Q: The target is an ABC transporter substrate-binding protein from Bacillota, with this sequence: MLFFAHSLNAEKKGVDLVNSMITKIDEIKEIGKSIDNKKTVYFELAESPTLYSFGTGVFLNEMIEIIGAENVLAEHDMWISISEENVIASDPDVIITNVDYIEAPVEEIKSRSGWENMKAVKNNDVYYVDNYASSHSNHNIITGLEQMARAIYPDIY

The starting minibinder reads: LRAFLDGVIEALKQTPDLYDRADILEAAMERVDEIEREQGGGSREFKMVKSVVEKMAYFPAVAIMLQ

Computed backbone of the complex, before any changes:
């Protein structure tokens, strides 16, 4: 009985975790639907000069949309490399980075020559988000989604 | 290393199935680990490639779990 109860409890906790994640995602999605003037977002995966990001078809883009924002690269498919010129021309309202292998990724973005006139940089709307678990971290996708939502819409989430 | 990452991205674009994408990314992670063991992981370019591959691999696994 005790062994069976432990096995059933482990399965129940796994199901409860998934249901809790779905519930939190749905809550953020409902708030995001109410947002009329959507902000535009550029999400940076790798810094200059290599610049990697994404368009549609990847989960990070779904997170941006769930929050009620728009990906400036939504015309593209999946993971992509892009030019600084394309980012500058898109003039995002918010820049998010998850680059974690340099000391000050937000300051690096804000210091790039030619980037100073973008709305996100002028308004200091450049944020770091850690939305995946490292070997010693207990971060989960819900923590990342909440960090992004609060960065993009600090008065709403 | 850049060519490796671009090759992984191209393979993912040609692979619509989420489970098959996860397999590609698992193989890419194993290759990253091999390169690190053989050559060390101190270069900025290697750190970038490892970070991007890890992040690409993490999110398909989460998407599968939520289905």
């Amino acid at each position: 009985m005790l062994f069976f109860a432990h096995s059933l409890n482990a399965e129940k906790k796994g199901v409860d975790l998934v249901n809790s994640m779905i519930t939190k995602i749905d809550e953020i999605k409902e708030i995001g639907k109410s947002i009329d003037n959507k902000k535009t977002v550029y999400f940076e995966l790798a810094e200059s000069p290599t610049l990697y990001s994404f368009g549609t078809g990847v989960f990070l883009n779904e997170m941006i949309e769930i929050i009620g924002a728009e990906n400036v690269l939504a015309e593209h498919d999946m993971w992509i490399s892009i030019s600084e010129e394309n980012v500058i021309a898109s003039d995002p309202d918010v820049i998010i980075t998850n680059v974690d292998y340099i000391e000050a990724p937000v300051e690096e973005i804000k210091s790039r020559s030619g980037w100073e006139n973008m709305k996100a940089v002028k308004n200091n709307d450049v944020y770091y988000v850690d939305n995946y678990a490292s070997s010693h971290s207990n971060h989960n996708i819900i923590t990342g989604l909440e960090q992004m939502a609060r960065a993009i819409y600090p008065d709403i989430y | 290393l850049r060519a490796f990452l671009d090759g992984v991205i191209e393979a993912l674009k040609q692979t619509p199935d989420l489970y098959d994408r996860a397999d590609i990314l698992e193989a890419a992670m194993e290759r990253v680990d091999e390169i690190e063991r053989e050559q060390g992981g101190g270069s900025r370019e290697f750190k970038m490639v490892k970070s991007v591959v890890e992040k690409m691999a993490y999110f398909p696994a989460v998407a599968i779990m939520l289905q």

Where do they meet?

A: Every structure and outcome here comes from computation, with nothing measured. The binder's first helix lies against the target's Tyr52, Met78 and Trp79. Its third runs from target Glu47 and Tyr101, past polar Asn98 and Asp100, to a hydrophobic patch of Met21, Phe59, Leu60 and Ile141.

Q: Taking the starting binder as the incumbent, how does the candidate Leu5Ile/Met48Tyr/Lys55Leu/Val62Ile fare?

A: It is a far poorer predicted binder, with no reliable placement on the target. Binder Lys55 hydrogen-bonds to target Asn98 and forms a salt bridge with Asp100. Leucine can do neither, though the other mutations may share the blame.

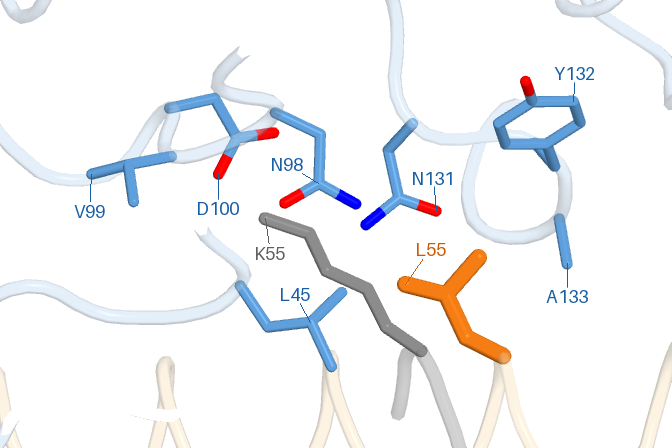
Lys55Leu near target Asn98, Asp100 and Tyr132, with the old side chain gray, the new one orange and target residues blue. Each close-up shows one of several predicted models, with close polar atoms joined by dashes; a bond that most other predictions lack is treated as absent in the text.

Q: What about Arg2Lys/Arg21Asn/Lys47Tyr/Met48Ile?

A: The set is predicted to be very harmful, and the pose becomes uncertain. Flexible binder Met48 fits among target Ala46, Thr50, Tyr52 and Tyr101, where a shorter, branched isoleucine may fit badly. The binder's contacts with target Tyr52 and Met78 through Arg2 and Arg21 are also at stake.

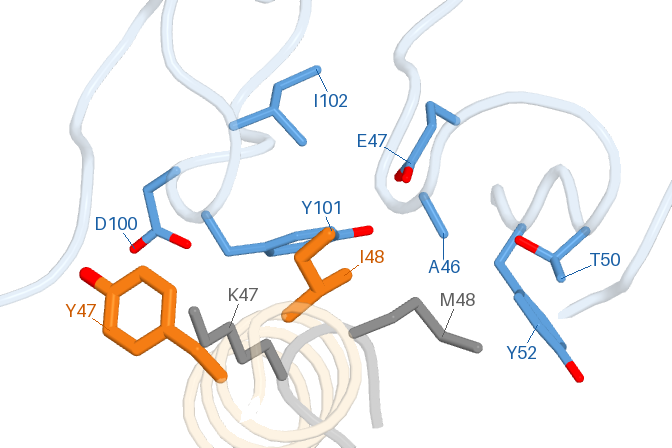
Met48Ile and Lys47Tyr, overlaid on the incumbent's pose near target Thr50, Tyr52 and Tyr101.

Q: And Arg44Trp/Met48Phe?

A: This is a much poorer predicted binder, without a dependable pose. Tryptophan cannot reproduce the salt bridge from binder Arg44 to target Glu47, and two rigid rings may crowd this corner.

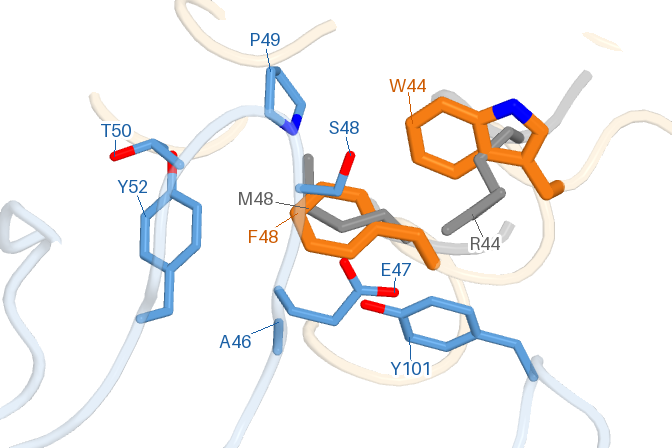
Met48Phe and Arg44Trp near target Glu47, Tyr52 and Tyr101.

Q: What does Arg44Lys/Ser51Ile/Lys55Ser do?

A: It is predicted to do great harm, leaving the docking unresolved. The binder keeps its positive charge at 44, but isoleucine cannot make Ser51's hydrogen bond to target Asp100, nor serine Lys55's salt bridge. That acid plausibly ends up without partners.

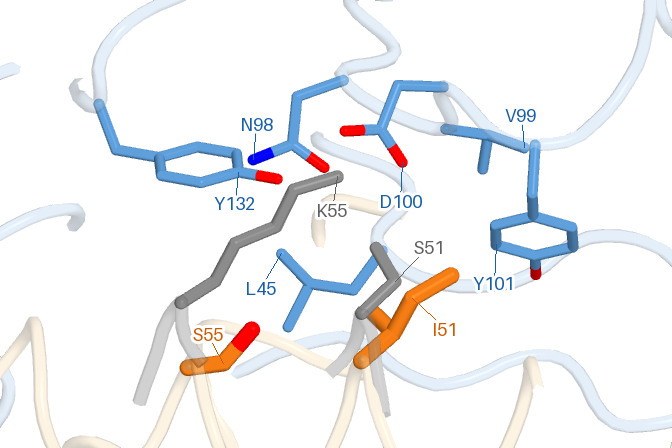
Lys55Ser and Ser51Ile, overlaid on the incumbent's pose near target Asn98, Asp100 and Tyr101.

Q: How about Leu12Met/Glu54Leu/Lys55Pro/Leu66Ile?

A: Another far poorer predicted binder results, with no trustworthy pose. Proline removes binder Lys55's polar bonds and probably distorts the third helix. Any effect of replacing Leu66, which rests on target Met21 and Phe59, cannot be separated out.

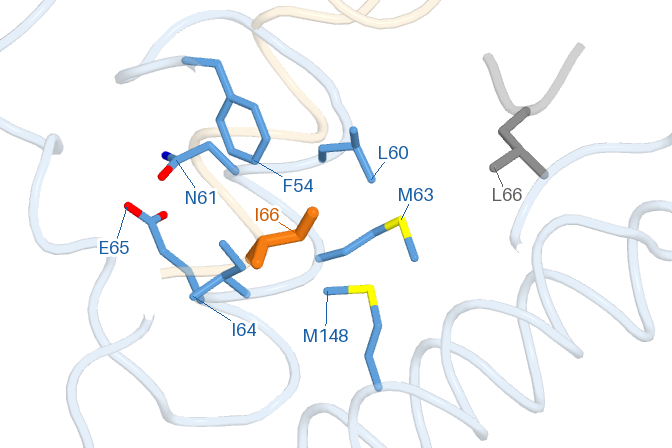
Leu66Ile, overlaid on the incumbent's pose, with target Leu60, Met63 and Ile64.

Q: What comes of Arg2Gln/Asp20Glu/Glu54Arg/Phe59Tyr?

A: The set is predicted to be harmless but no real help, so the incumbent stays. Binder Tyr59 keeps the phenylalanine's hydrophobic contacts and adds a hydrogen bond to target Asn131's backbone, while Arg54 bonds to target Tyr132. Binder Gln2 loses the arginine's bond to target Tyr52, perhaps offsetting those gains.

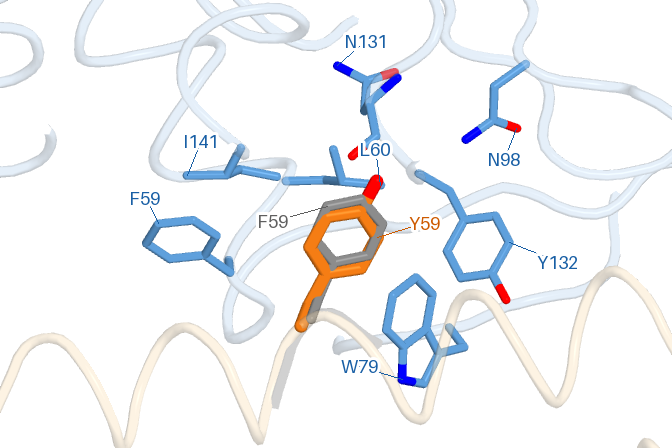
Phe59Tyr among target Phe59, Leu60, Asn131 and Ile141.

Q: And Arg2Thr/Leu5Phe/Met48Asn/Lys55Met?

A: These mutations are predicted to be strongly harmful, and no convincing complex forms. Binder positions 2, 5 and 48 all touch target Tyr52 and all change at once. Methionine at 55 has roughly lysine's length but cannot replace its bonds to target Asn98 and Asp100.

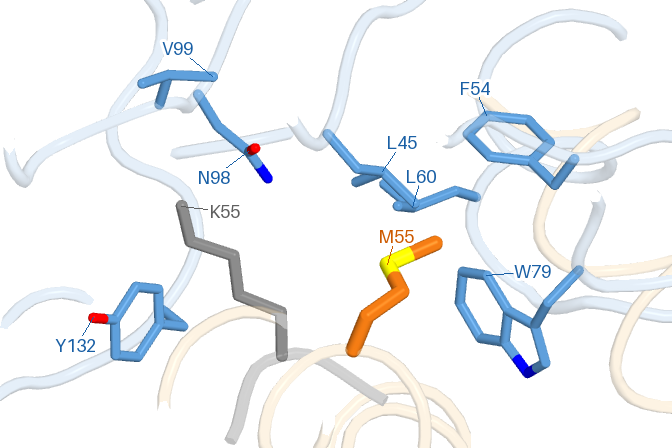
Lys55Met, overlaid on the incumbent's pose near target Leu45, Asn98 and Tyr132.

Q: Where does Glu54Arg/Lys55Asn/Phe59Tyr/Pro60Tyr land?

A: It is a far better predicted binder and becomes the incumbent. Binder Asn55 keeps a hydrogen bond to target Asn98, although the bonds to Asp100 disappear. Binder Arg54 bonds to target Ala133's backbone, and Tyr59 extends its packing to target Met63. Tyr60 only grazes target Trp79, but removing proline may regularize the helix. Since the mutations at 54 and 59 appeared in the neutral candidate, Asn55 or Tyr60 may make the difference.

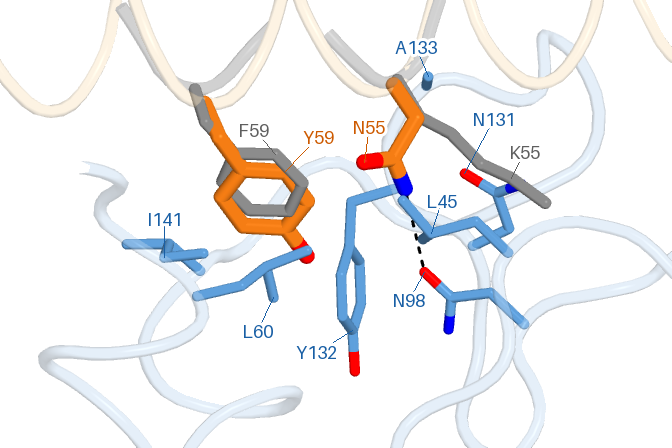
Phe59Tyr and Lys55Asn near target Leu60, Asn98 and Ile141.

Q: From there, what about Arg2Asn/Val62Phe/Ala63Pro?

A: That makes a much poorer predicted binder. Binder Phe62 adds target Met21 and Ile141 to the valine's contact with Phe59, but the binder's Leu12 and Lys13 lose their hold on target Trp79. A proline inside the third helix is a likely liability.

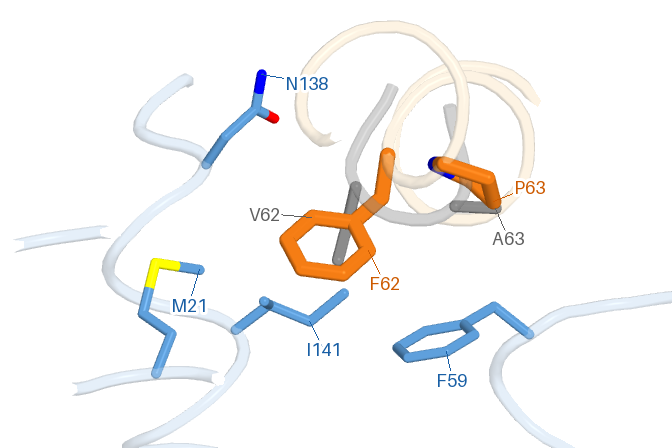
Val62Phe and Ala63Pro near target Met21, Phe59 and Ile141.

Q: What happens with Arg54Glu/Asn55Lys/Tyr60Asn?

A: The predicted harm is large, and the pose is no longer reliable. Binder positions 54 and 55 revert to their starting residues, giving up Arg54's bond to target Ala133, and 60 loses its ring. Tyr59 remains, so it seems insufficient by itself.

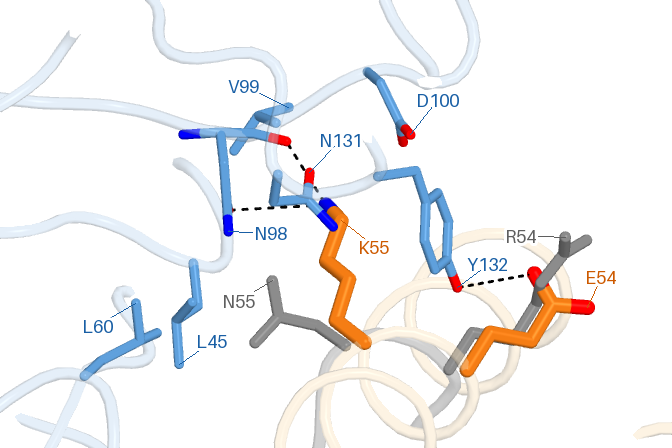
Asn55Lys and Arg54Glu near target Asn98, Asp100 and Tyr132.

Q: How does Met56Leu/Tyr58His compare?

A: It is a poorer predicted binder. Binder Leu56 still touches target Trp79. His58 gains a hydrogen bond to target Asn138 but leaves Tyr132, so the larger ring's packing may be worth more than the new bond.

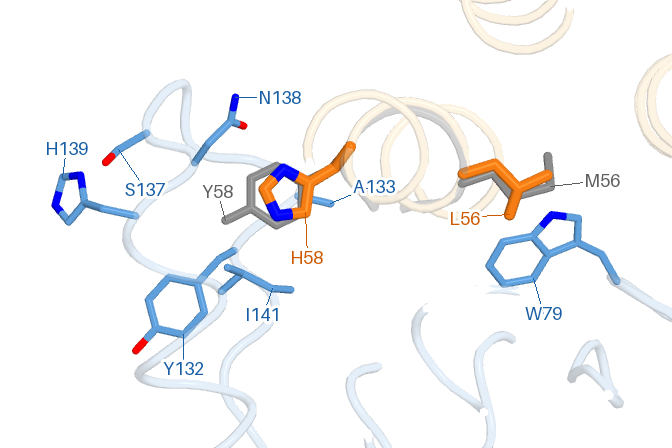
Tyr58His and Met56Leu with target Trp79, Tyr132 and Asn138.

Q: And Arg21Trp/Arg54Asn/Tyr58Leu?

A: This combination is predicted to be harmful. Binder Trp21 adds contact with target Trp79, and Leu58 still meets target Tyr132 and Ala133. However, the binder's hydrogen bonds from positions 54 and 13 to the backbone of target Ala133 and Trp79 vanish, which may explain the decline.

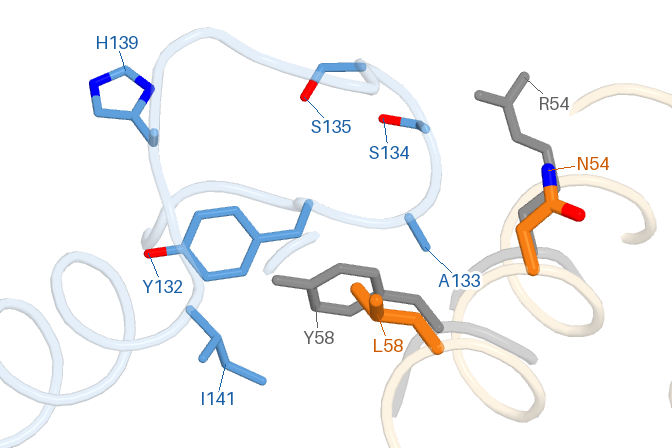
Tyr58Leu and Arg54Asn beside target Tyr132, Ala133 and Ser134.

Q: What is the effect of Asp6Asn/Ala27Asp/Ala61Glu?

A: It is predicted to be helpful, giving a new incumbent. Binder Asn6 bonds to target Tyr52 just as the aspartate does, Asp27 stays clear of the target, and Glu61 merely brushes target Phe4. These contacts do not explain the gain.

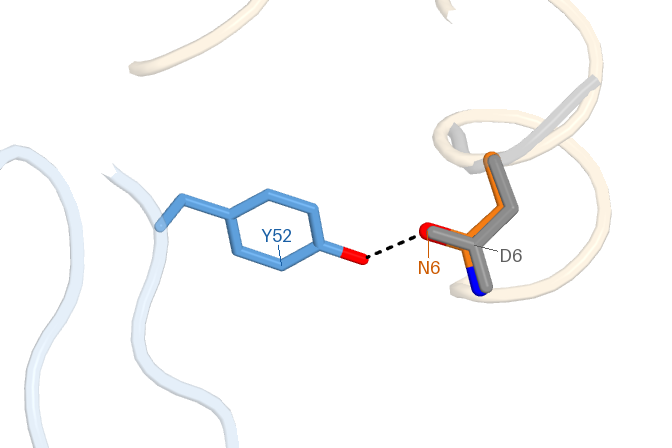
Asp6Asn beside target Tyr52.

Q: How does Arg44Phe/Tyr58Met turn out?

A: It is a far poorer predicted binder whose placement is uncertain. The binder gives up both Arg44's salt bridge to target Glu47 and Tyr58's aromatic packing on target Tyr132. Either loss could matter.

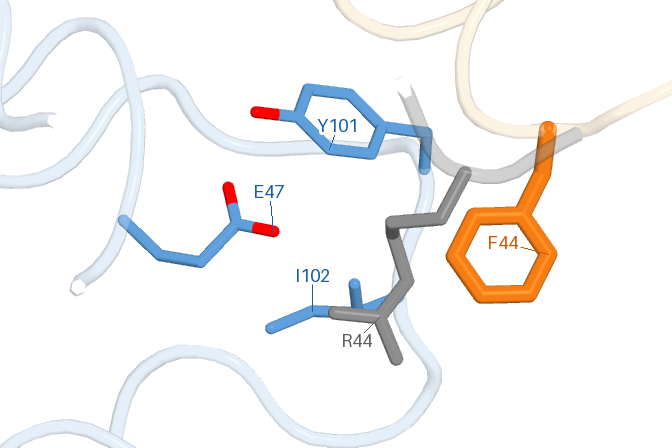
Arg44Phe, overlaid on the incumbent's pose near target Glu47, Tyr101 and Ile102.

Q: What about Ile9Met/Met56Tyr/Val62Lys?

A: Together they are predicted to be very harmful. Binder Met9 trades target Trp79 for Ile80, and Leu12 and Lys13 also let go of that tryptophan, perhaps displaced by the bulkier Tyr56. Binder Lys62 shifts from target Phe59 to Ile141, bringing a charge to a hydrophobic patch.

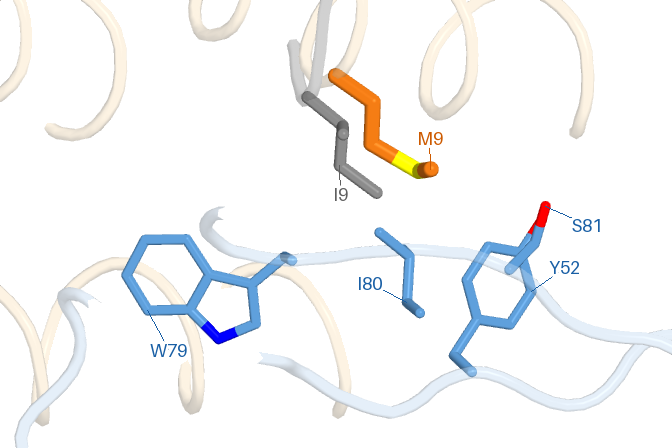
Ile9Met near target Tyr52, Trp79 and Ile80.

Q: And Asn6Asp/Asn55Asp/Leu66Thr?

A: A poorer predicted binder emerges. Both new aspartates keep their hydrogen bonds, to target Tyr52 and Asn98, although Asp55 may be repelled by nearby target Asp100. Small, polar Thr66 loses target Met21 and only skims Phe59, and binder Met65 also leaves Met21, suggesting that the helix end loosens.

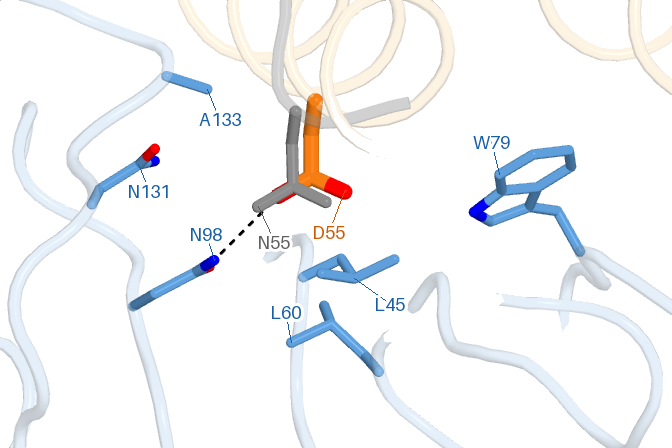
Asn55Asp near target Leu45, Asn98 and Asn131.

Q: What does Ile9Met/Gly42Glu give?

A: It gives a better predicted binder, which takes over as incumbent. Here binder Met9 reaches target Ile80 while keeping Tyr52 and Trp79, though Lys13 loses its bond to the Trp79 backbone. Glu42, in a binder loop, makes no lasting target contact but could help indirectly. The earlier setback with Met9 therefore probably reflects Tyr56 or Lys62.

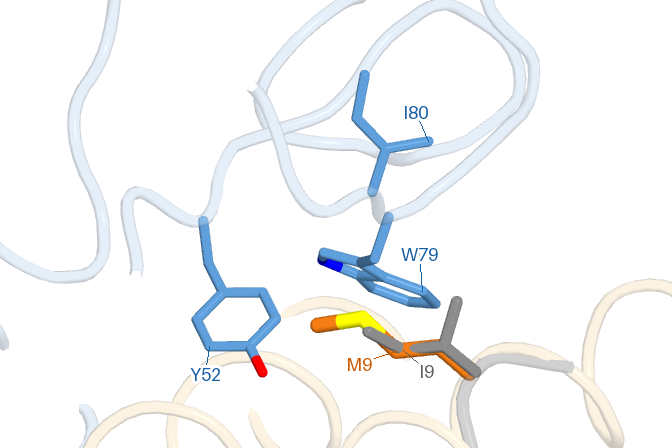
Ile9Met against target Tyr52, Trp79 and Ile80.

Q: How does Arg2Gln/Pro16Asp/Met48Arg do?

A: The set is predicted to be helpful and is carried forward. Binder Arg48 gives up the methionine's packing on target Ala46 and Tyr52 but keeps Tyr101. It forms a salt bridge with target Glu47 and hydrogen-bonds to the backbone of Glu47, Ser48 and Thr50. A long, positive hydrogen-bond donor suits this loop and is the likeliest contributor, since binder Gln2 simply keeps the contact with target Thr50 and Asp16 lies off the interface.

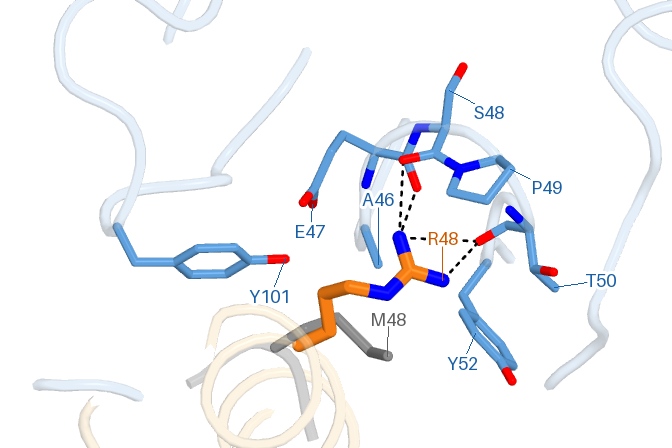
Met48Arg beside target Glu47, Ser48, Thr50 and Tyr101.

Q: Which design is best overall?

A: That last candidate, a far better predicted binder than the start, with a confidently modelled interface. Its sequence is: LQAFLNGVMEALKQTDDLYDRADILEDAMERVDEIEREQGGESREFKRVKSVVRNMAYYYEVAIMLQ

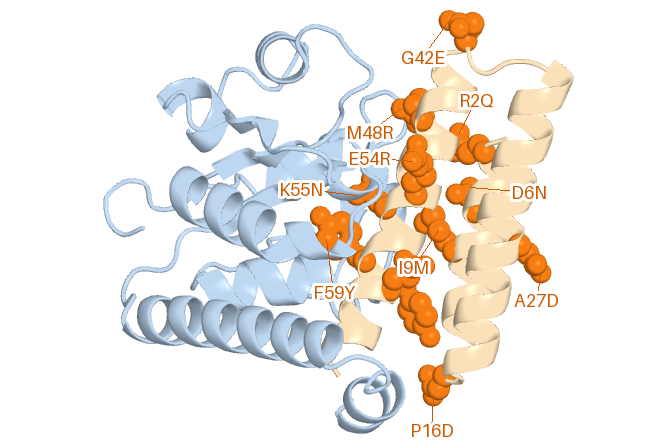
The final complex, with the target pale blue, the binder pale orange and side chains that differ from the start as orange spheres.

Q: What does this target want from a binder?

A: The predictions favor arginines at binder positions 44 and 48, facing the target's Glu47 loop, and a neutral hydrogen-bonding asparagine at 55 for target Asn98, accompanied by Arg54 and Tyr60. They favor tyrosine at 58 against target Tyr132, and Tyr59, Val62, Met65 and Leu66 over the hydrophobic patch. Around target Tyr52 and Trp79, the binder's Asn6 supplies a hydrogen bond while Leu5, Met9 and Met56 supply packing.

They disfavor proline within the third helix, aromatics at 44 or 48, hydrophobic residues at 55, and charged or small polar residues at 62 and 66. Because every candidate combines mutations, each single-position preference remains an inference.